# Substitutions in a minibinder against a DUF2513 domain-containing protein

The target is a DUF2513 domain-containing protein from Enterobacteriaceae.

Target sequence: MRINIDYLKGLTGLFLESNQHFLTISELIESGYDITTGEGAFHALLLAEQGYISNLKNETGTPESIGLFVTRSGDFDYTNSKLRLTTDGMEFALSLDKDDVFERLKNLSNEPISVIKDVGVELLKGYAKKKFGLSV

Starting binder: SSPVDDLRALLDRIRPRLEPSSRAYRAKRRAGRPAEAQREAEEADEFFFDLFNRGYDETAAAIEGDPEARERLEDVRFEFYDLLRDRRKAREAQ

Here is the predicted structure of the unmutated complex.
């Protein structure tokens, strides 16, 4: 399965739009991002492995740390864990939330997620420098 | 006892704390407190999920390189995960 950058934008965007400092897995499902599906788990686990999302205790990296578990049949199930964007996750989410940056990142869907994030952050910094008249 | 037997003993202590919650959950729903019932059931699930997984991680480290113990460990883990899944599905069927 390949990275779907539209999926990552939508999923991380839910955290940006929320009035809460967390989202539960049930709230993600209700918003159209069921992370127990094959596509959902693929992307949510990439975010956890890179340290972009965590539980409220800042634990991450494994399915269990974000409330996911695999049944004997190989399907994902969940406890209704509260999840948050980490500092790195917020940087990634904000890069996807700027339309000009997002459109450029779509061309990198075959790259590792860490490369996509690094490019997105650099593009976002470039736009900030231009907007505020800063030069490097 | 083996590290896997110790984790199974932990599961045996957890099981009754999770199974009766379906009755308590239903009683609170009938009393007109469904949000409280849901929150309390989920808090119990989260607490025991955390507790069990810490025990699992310790056990997994202790049996590194032992494929038979690893297989037995996964059976204990799946038993616990089935318990959590069954509890959540029971609440959704209400």

All structures and binding effects here are computed, not measured, and may be mistaken.

## Phenylalanine 78 to asparagine, tyrosine 81 to phenylalanine

With the starting binder as the reference, do these substitutions raise, lower or preserve predicted binding?

They lower it sharply. In the reference, Phe78 on binder helix 3 rests against target Thr71 and Arg72, while binder Tyr81 touches target Phe69 and hydrogen-bonds to Glu64. The variant has no reliable pose, perhaps because it loses the ring at 78, the hydroxyl at 81, or both.

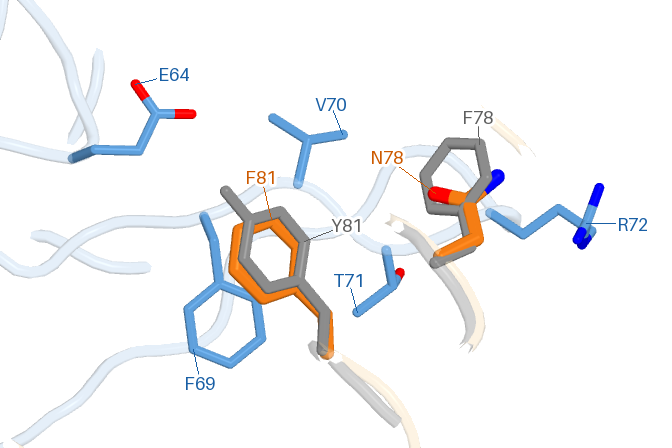
Phenylalanine 78 to asparagine and tyrosine 81 to phenylalanine on the reference pose, with old side chains gray, new ones orange, and target residues including Glu64, Phe69 and Arg72 blue. Throughout, dashed lines are the polar contacts of just the one model drawn; the discussion ignores those that don't recur across predictions.

## Glutamate 46 to glutamine, aspartate 75 to proline, arginine 77 to tyrosine, phenylalanine 78 to tryptophan

Is this variant predicted to be a poorer binder than the reference?

Yes, far poorer, and its placement is uncertain. It removes the salt bridges from binder Asp75 and Arg77 to target Arg72 and Glu64, respectively. Proline may also distort helix 3.

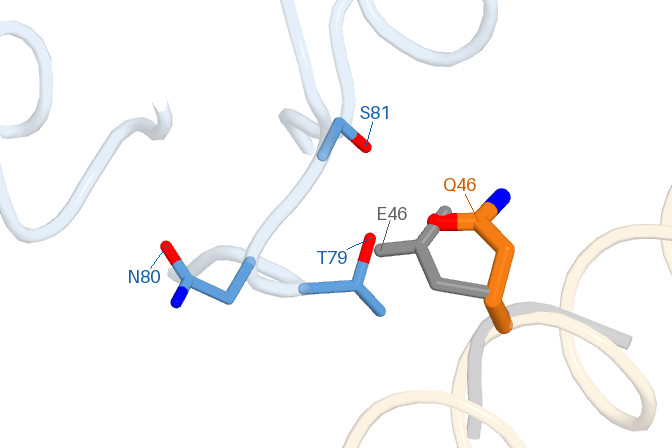
Glutamate 46 to glutamine on the reference pose, beside target Thr79, Asn80 and Ser81.

## Phenylalanine 49 to valine, leucine 84 to phenylalanine

Could you check whether this version is expected to bind better than the reference?

It is expected to bind much worse. Phe49 on binder helix 2 ordinarily covers target Glu64, Gly67, Phe69 and Thr79, and binder Leu84 also meets Phe69. Valine may leave a gap, or the new ring may crowd the site; no convincing pose emerges.

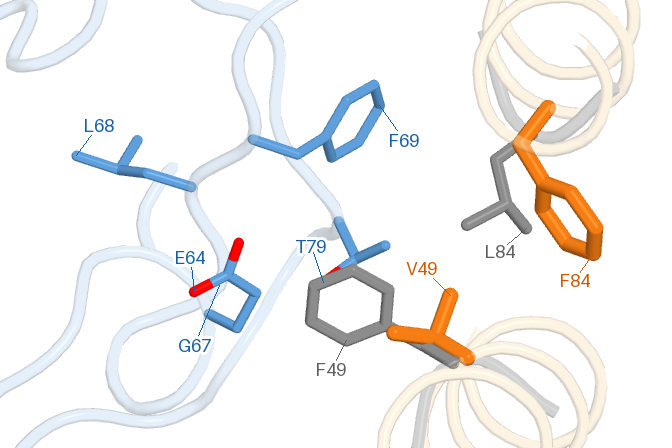
Phenylalanine 49 to valine and leucine 84 to phenylalanine on the reference pose, near target Phe69 and Thr79.

## Phenylalanine 49 to lysine, aspartate 75 to phenylalanine, arginine 85 to aspartate, arginine 88 to glutamine

Does predicted binding rise, fall or hold?

It falls steeply. The binder sits differently, and none of the new residues keeps a steady contact. Plausible causes include a charge replacing the Phe49 ring and the loss of binder Arg88's salt bridge to target Asp77.

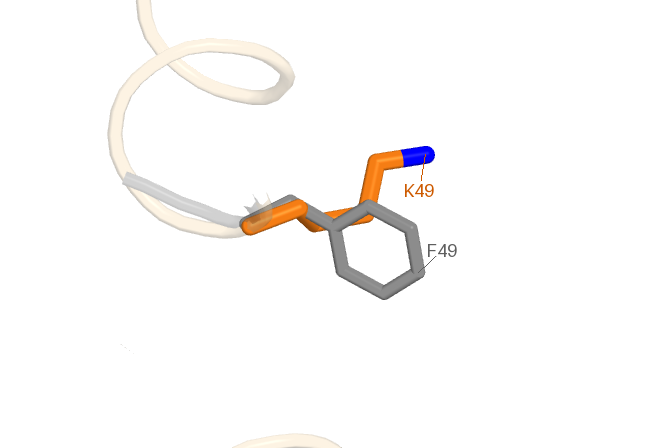
Phenylalanine 49 to lysine, with the old binder laid onto the new pose and no target residue close enough to draw.

## Glutamate 42 to lysine, aspartate 75 to asparagine, arginine 77 to leucine, phenylalanine 78 to tyrosine

Is this a weaker binder in the predictions?

Yes, much weaker, with no dependable pose. The side chains that formed salt bridges with target Arg72 and Glu64 become neutral, and the one that hydrogen-bonded to target Asn80 reverses its charge. Any of these could contribute.

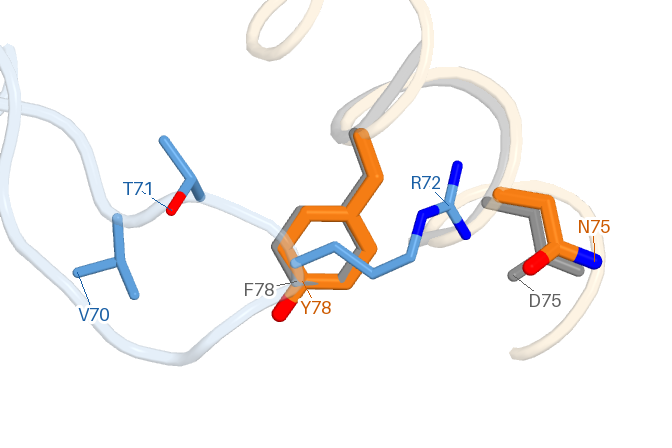
Phenylalanine 78 to tyrosine and aspartate 75 to asparagine, with target Val70, Thr71 and Arg72.

## Glutamate 42 to tyrosine, arginine 85 to leucine

Would you expect this version to outdo the reference?

No, its predicted binding is far worse. Binder Tyr42 and Leu85 still touch target Asn80 and Asp77, respectively, but the hydrogen bond from position 42 disappears, and binder Glu46 lets go of target Ser81. A new salt bridge from binder Asp82 to target Arg72 apparently cannot compensate.

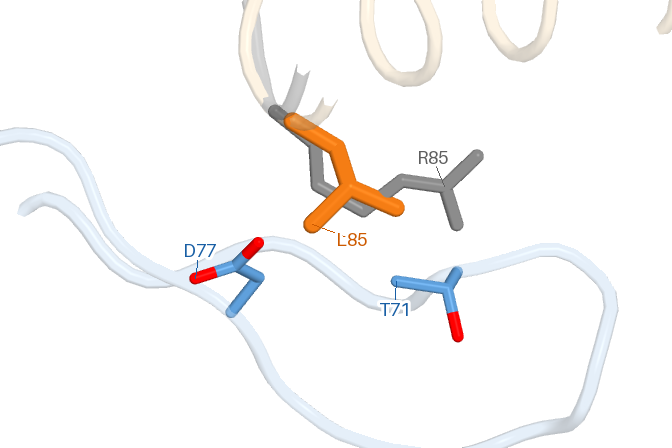
Arginine 85 to leucine, with target Thr71 and Asp77.

## Glutamate 42 to arginine, glutamate 46 to aspartate, phenylalanine 49 to valine, arginine 88 to tyrosine

Do these substitutions strengthen, weaken or preserve modelled binding?

They weaken it greatly, leaving the pose unresolved. Valine again replaces the broad Phe49 ring, and tyrosine cannot reproduce binder Arg88's salt bridge to target Asp77. The shorter Asp46 may also fall short of target Thr79 and Ser81.

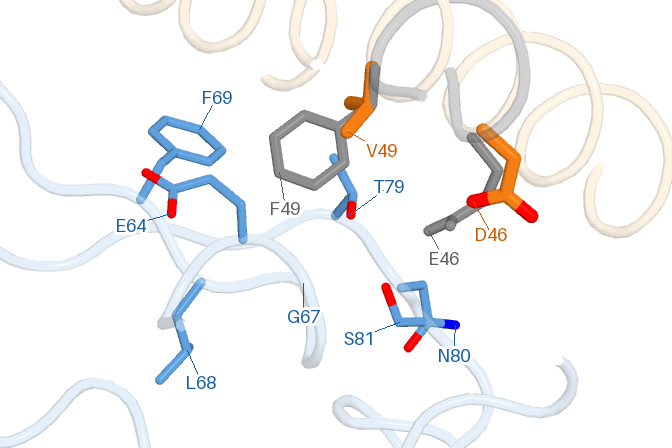
Phenylalanine 49 to valine and glutamate 46 to aspartate on the reference pose, near target Phe69, Thr79 and Ser81.

## Asparagine 53 to glutamate, phenylalanine 78 to valine, tyrosine 81 to glutamate, glutamate 92 to arginine

Is predicted binding poorer than the reference's?

Yes, by a wide margin, and the variant cannot be placed reliably. Binder Asn53 and Tyr81 both contact target Glu64 in the reference, so glutamates there may be repelled. The aromatic surfaces at 78 and 81 also vanish.

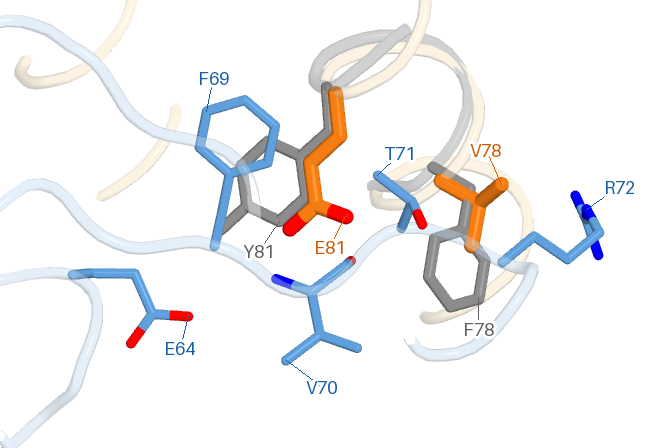
Phenylalanine 78 to valine and tyrosine 81 to glutamate on the reference pose, near target Glu64, Phe69 and Arg72.

## Glutamate 46 to valine, arginine 85 to histidine

Can you tell me whether this version is predicted to bind better?

Yes, it is, and it becomes the reference. Binder Val46 trades glutamate's hydrogen bonds for packing against target Thr79 and Asn80. Binder His85 still touches target Asp77 and adds a hydrogen bond to it. Together these seem to outweigh a lost salt bridge between binder Asp50 and target Lys57, though neither substitution is tested alone.

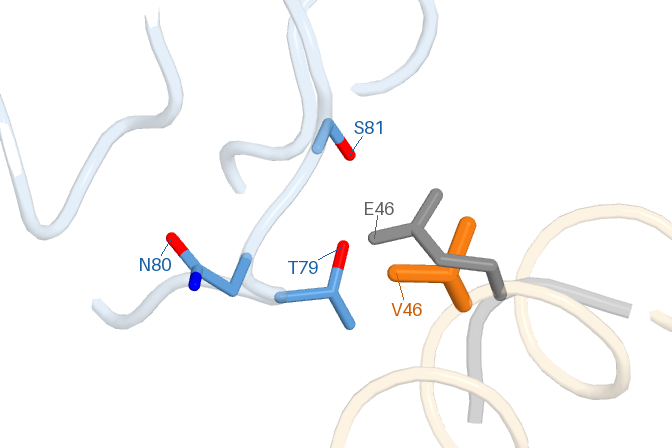
Glutamate 46 to valine, with target Thr79, Asn80 and Ser81.

## Phenylalanine 49 to tyrosine, aspartate 75 to glutamate, phenylalanine 78 to tyrosine, tyrosine 81 to histidine

Against the new reference, is computed binding higher, lower or unchanged?

It is lower. Binder Glu75 and Tyr78 keep their predecessors' contacts, while Tyr49 and His81 gain hydrogen bonds to the target backbone. However, position 49 leaves target Phe69, and binder positions 49, 53 and 81 all lose target Glu64, which may explain the decline.

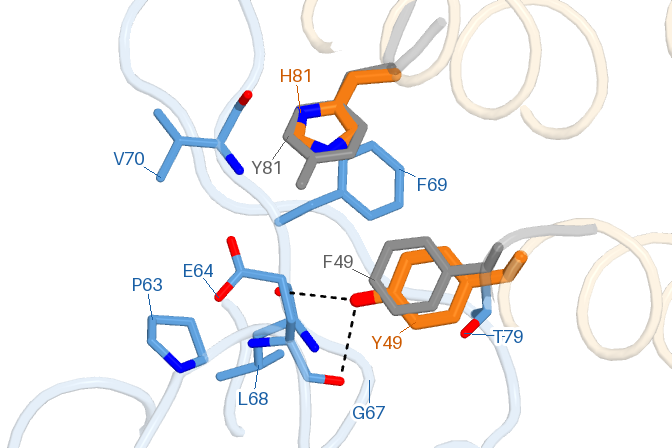
Phenylalanine 49 to tyrosine and tyrosine 81 to histidine, with target Glu64, Leu68, Phe69 and Val70.

## Glutamate 42 to aspartate, phenylalanine 49 to leucine, tyrosine 81 to arginine, leucine 84 to isoleucine

Is this variant expected to bind less well?

Yes, far less well. Binder Leu49 reaches target Phe69 and Thr79 but misses Glu64 and Gly67. Yet binder Asp42 and Ile84 preserve the old contacts, and Arg81 forms a salt bridge with target Glu64, so the contacts do not fully explain the drop.

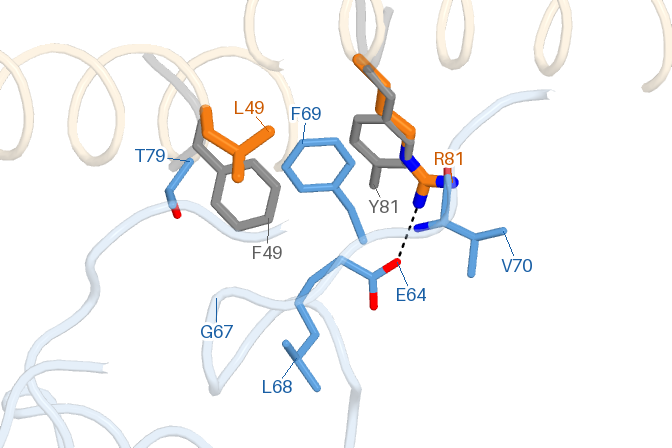
Phenylalanine 49 to leucine and tyrosine 81 to arginine, with target Glu64, Gly67, Phe69 and Thr79.

## Phenylalanine 78 to histidine, arginine 88 to lysine

Could you help me judge whether this version improves on the reference?

Its predicted binding is much worse, with no trustworthy pose. Histidine offers target Thr71 and Arg72 a smaller, more polar ring. Lysine keeps the positive charge but may not match arginine's fit against target Asp77 and Tyr78.

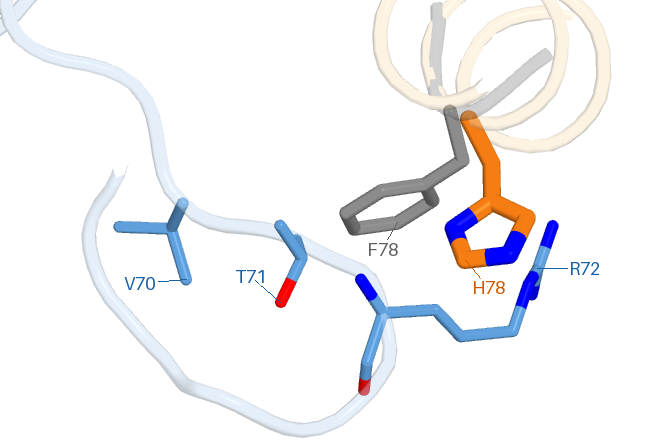
Phenylalanine 78 to histidine on the reference pose, beside target Thr71 and Arg72.

## Aspartate 45 to glutamate, phenylalanine 49 to tyrosine, phenylalanine 78 to isoleucine, histidine 85 to arginine

Do these changes raise, lower or maintain predicted affinity?

They lower it greatly, and the binder's position is uncertain. Tyr49 and Arg85 each allow a defined pose in earlier designs, so losing the ring that lies against target Thr71 and Arg72 is one suspect, though it is not isolated.

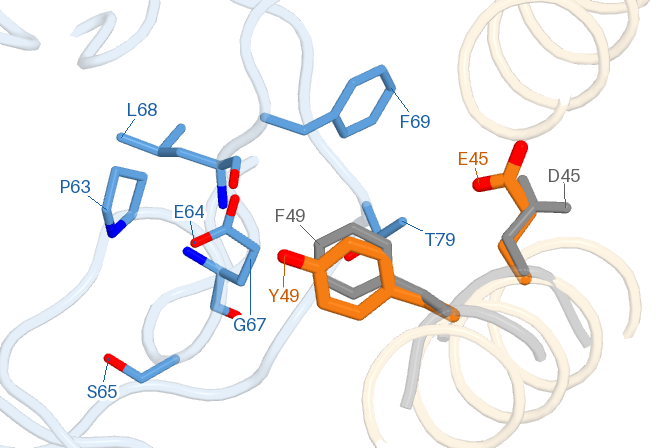
Phenylalanine 49 to tyrosine and aspartate 45 to glutamate on the reference pose, near target Glu64, Phe69 and Thr79.

## Glutamate 42 to glycine, arginine 88 to tyrosine

Is this modelled as a poorer binder?

Yes, far poorer, and the pose shifts. Binder Gly42 has no side chain to hold target Asn80. Binder Tyr88 only grazes target Asp77 and Tyr78, without arginine's salt bridge. Both losses may loosen the interface.

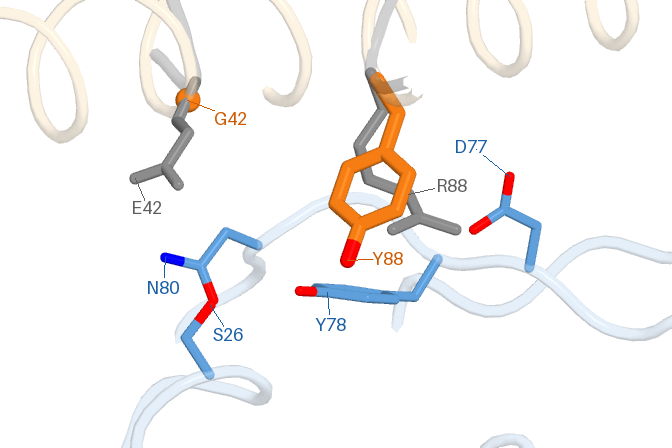
Arginine 88 to tyrosine and glutamate 42 to glycine, with target Asp77, Tyr78 and Asn80.

## Proline 20 to glutamate, phenylalanine 78 to tyrosine, glutamate 79 to aspartate, aspartate 86 to alanine

Would you check whether this version beats the reference?

It does in predicted binding, and becomes the reference. Binder Asp79 forms a salt bridge with target Arg72, where Glu79 had no lasting contact, and binder Tyr78 retains the packing against target Thr71 and Arg72. The bridge is a plausible gain, but binder Glu20 and Ala86, which make no steady target contact, could help indirectly.

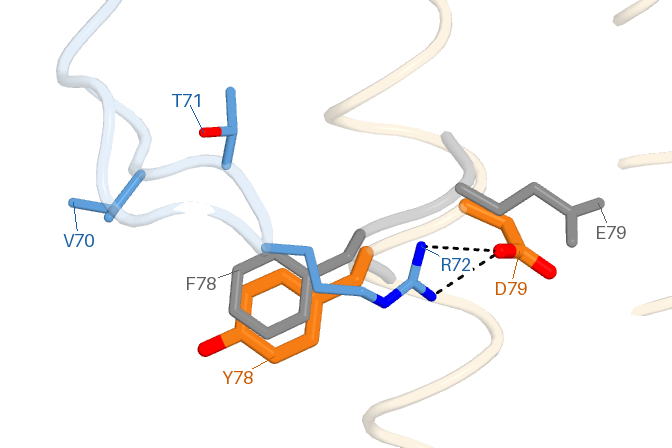
Phenylalanine 78 to tyrosine and glutamate 79 to aspartate, with target Thr71 and Arg72.

## Phenylalanine 49 to histidine, aspartate 79 to lysine

Does expected binding go up, go down or stay level?

It goes down. Binder Lys79 gives up the salt bridge and merely brushes the like-charged target Arg72. Binder His49 hydrogen-bonds to target Thr79 but loses Glu64, and binder His85 slips off target Thr71. A restored bridge from binder Asp50 to target Lys57 seems insufficient to offset this.

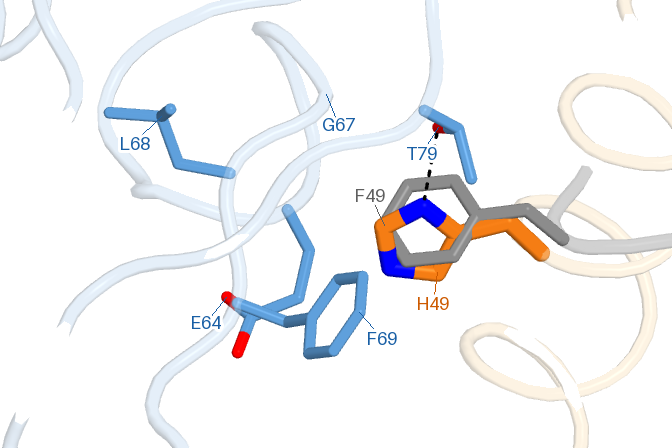
Phenylalanine 49 to histidine, with target Glu64, Gly67, Phe69 and Thr79.

## What does this target want from a binder?

The best design, predicted to bind far better than the start, carries proline 20 to glutamate, glutamate 46 to valine, phenylalanine 78 to tyrosine, glutamate 79 to aspartate, arginine 85 to histidine and aspartate 86 to alanine.

Final binder: SSPVDDLRALLDRIRPRLEESSRAYRAKRRAGRPAEAQREAEEADVFFFDLFNRGYDETAAAIEGDPEARERLEDVRYDFYDLLHARRKAREAQ

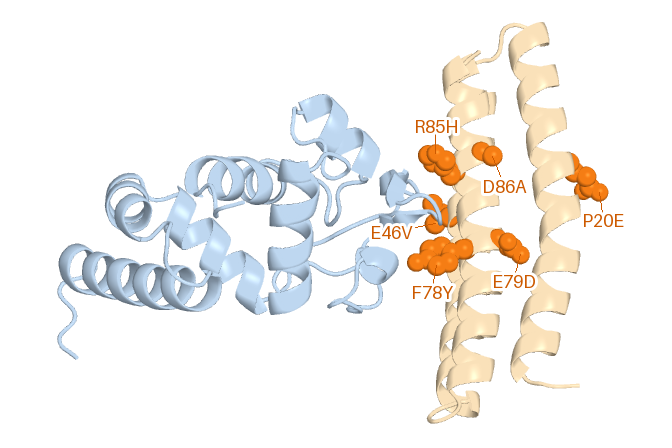
The final complex, with the target pale blue, the binder pale orange and substituted side chains as orange spheres.

Every variant combines substitutions, so preferences at single positions are inferences. On binder helix 2, the predictions favor Glu42 hydrogen-bonding to target Asn80, a compact Val46 against target Thr79 and Asn80, and the nonpolar Phe49 ring across target Glu64, Gly67, Phe69 and Thr79.

On binder helix 3, they favor phenylalanine or tyrosine at 78, with Tyr81 and Leu84 against target Phe69. Complementary polar groups surround this packing: binder Arg77 for target Glu64, binder Asp79 and Asp82 for target Arg72, and binder His85 and Arg88 for target Asp77.

The predictions disfavor every variant that replaces binder Glu42, Phe49, Tyr81 or Arg88, shrinks the side chain at 78, or removes the charge at 77. Extra hydrogen bonds and salt bridges appear not to pay when they cost aromatic packing.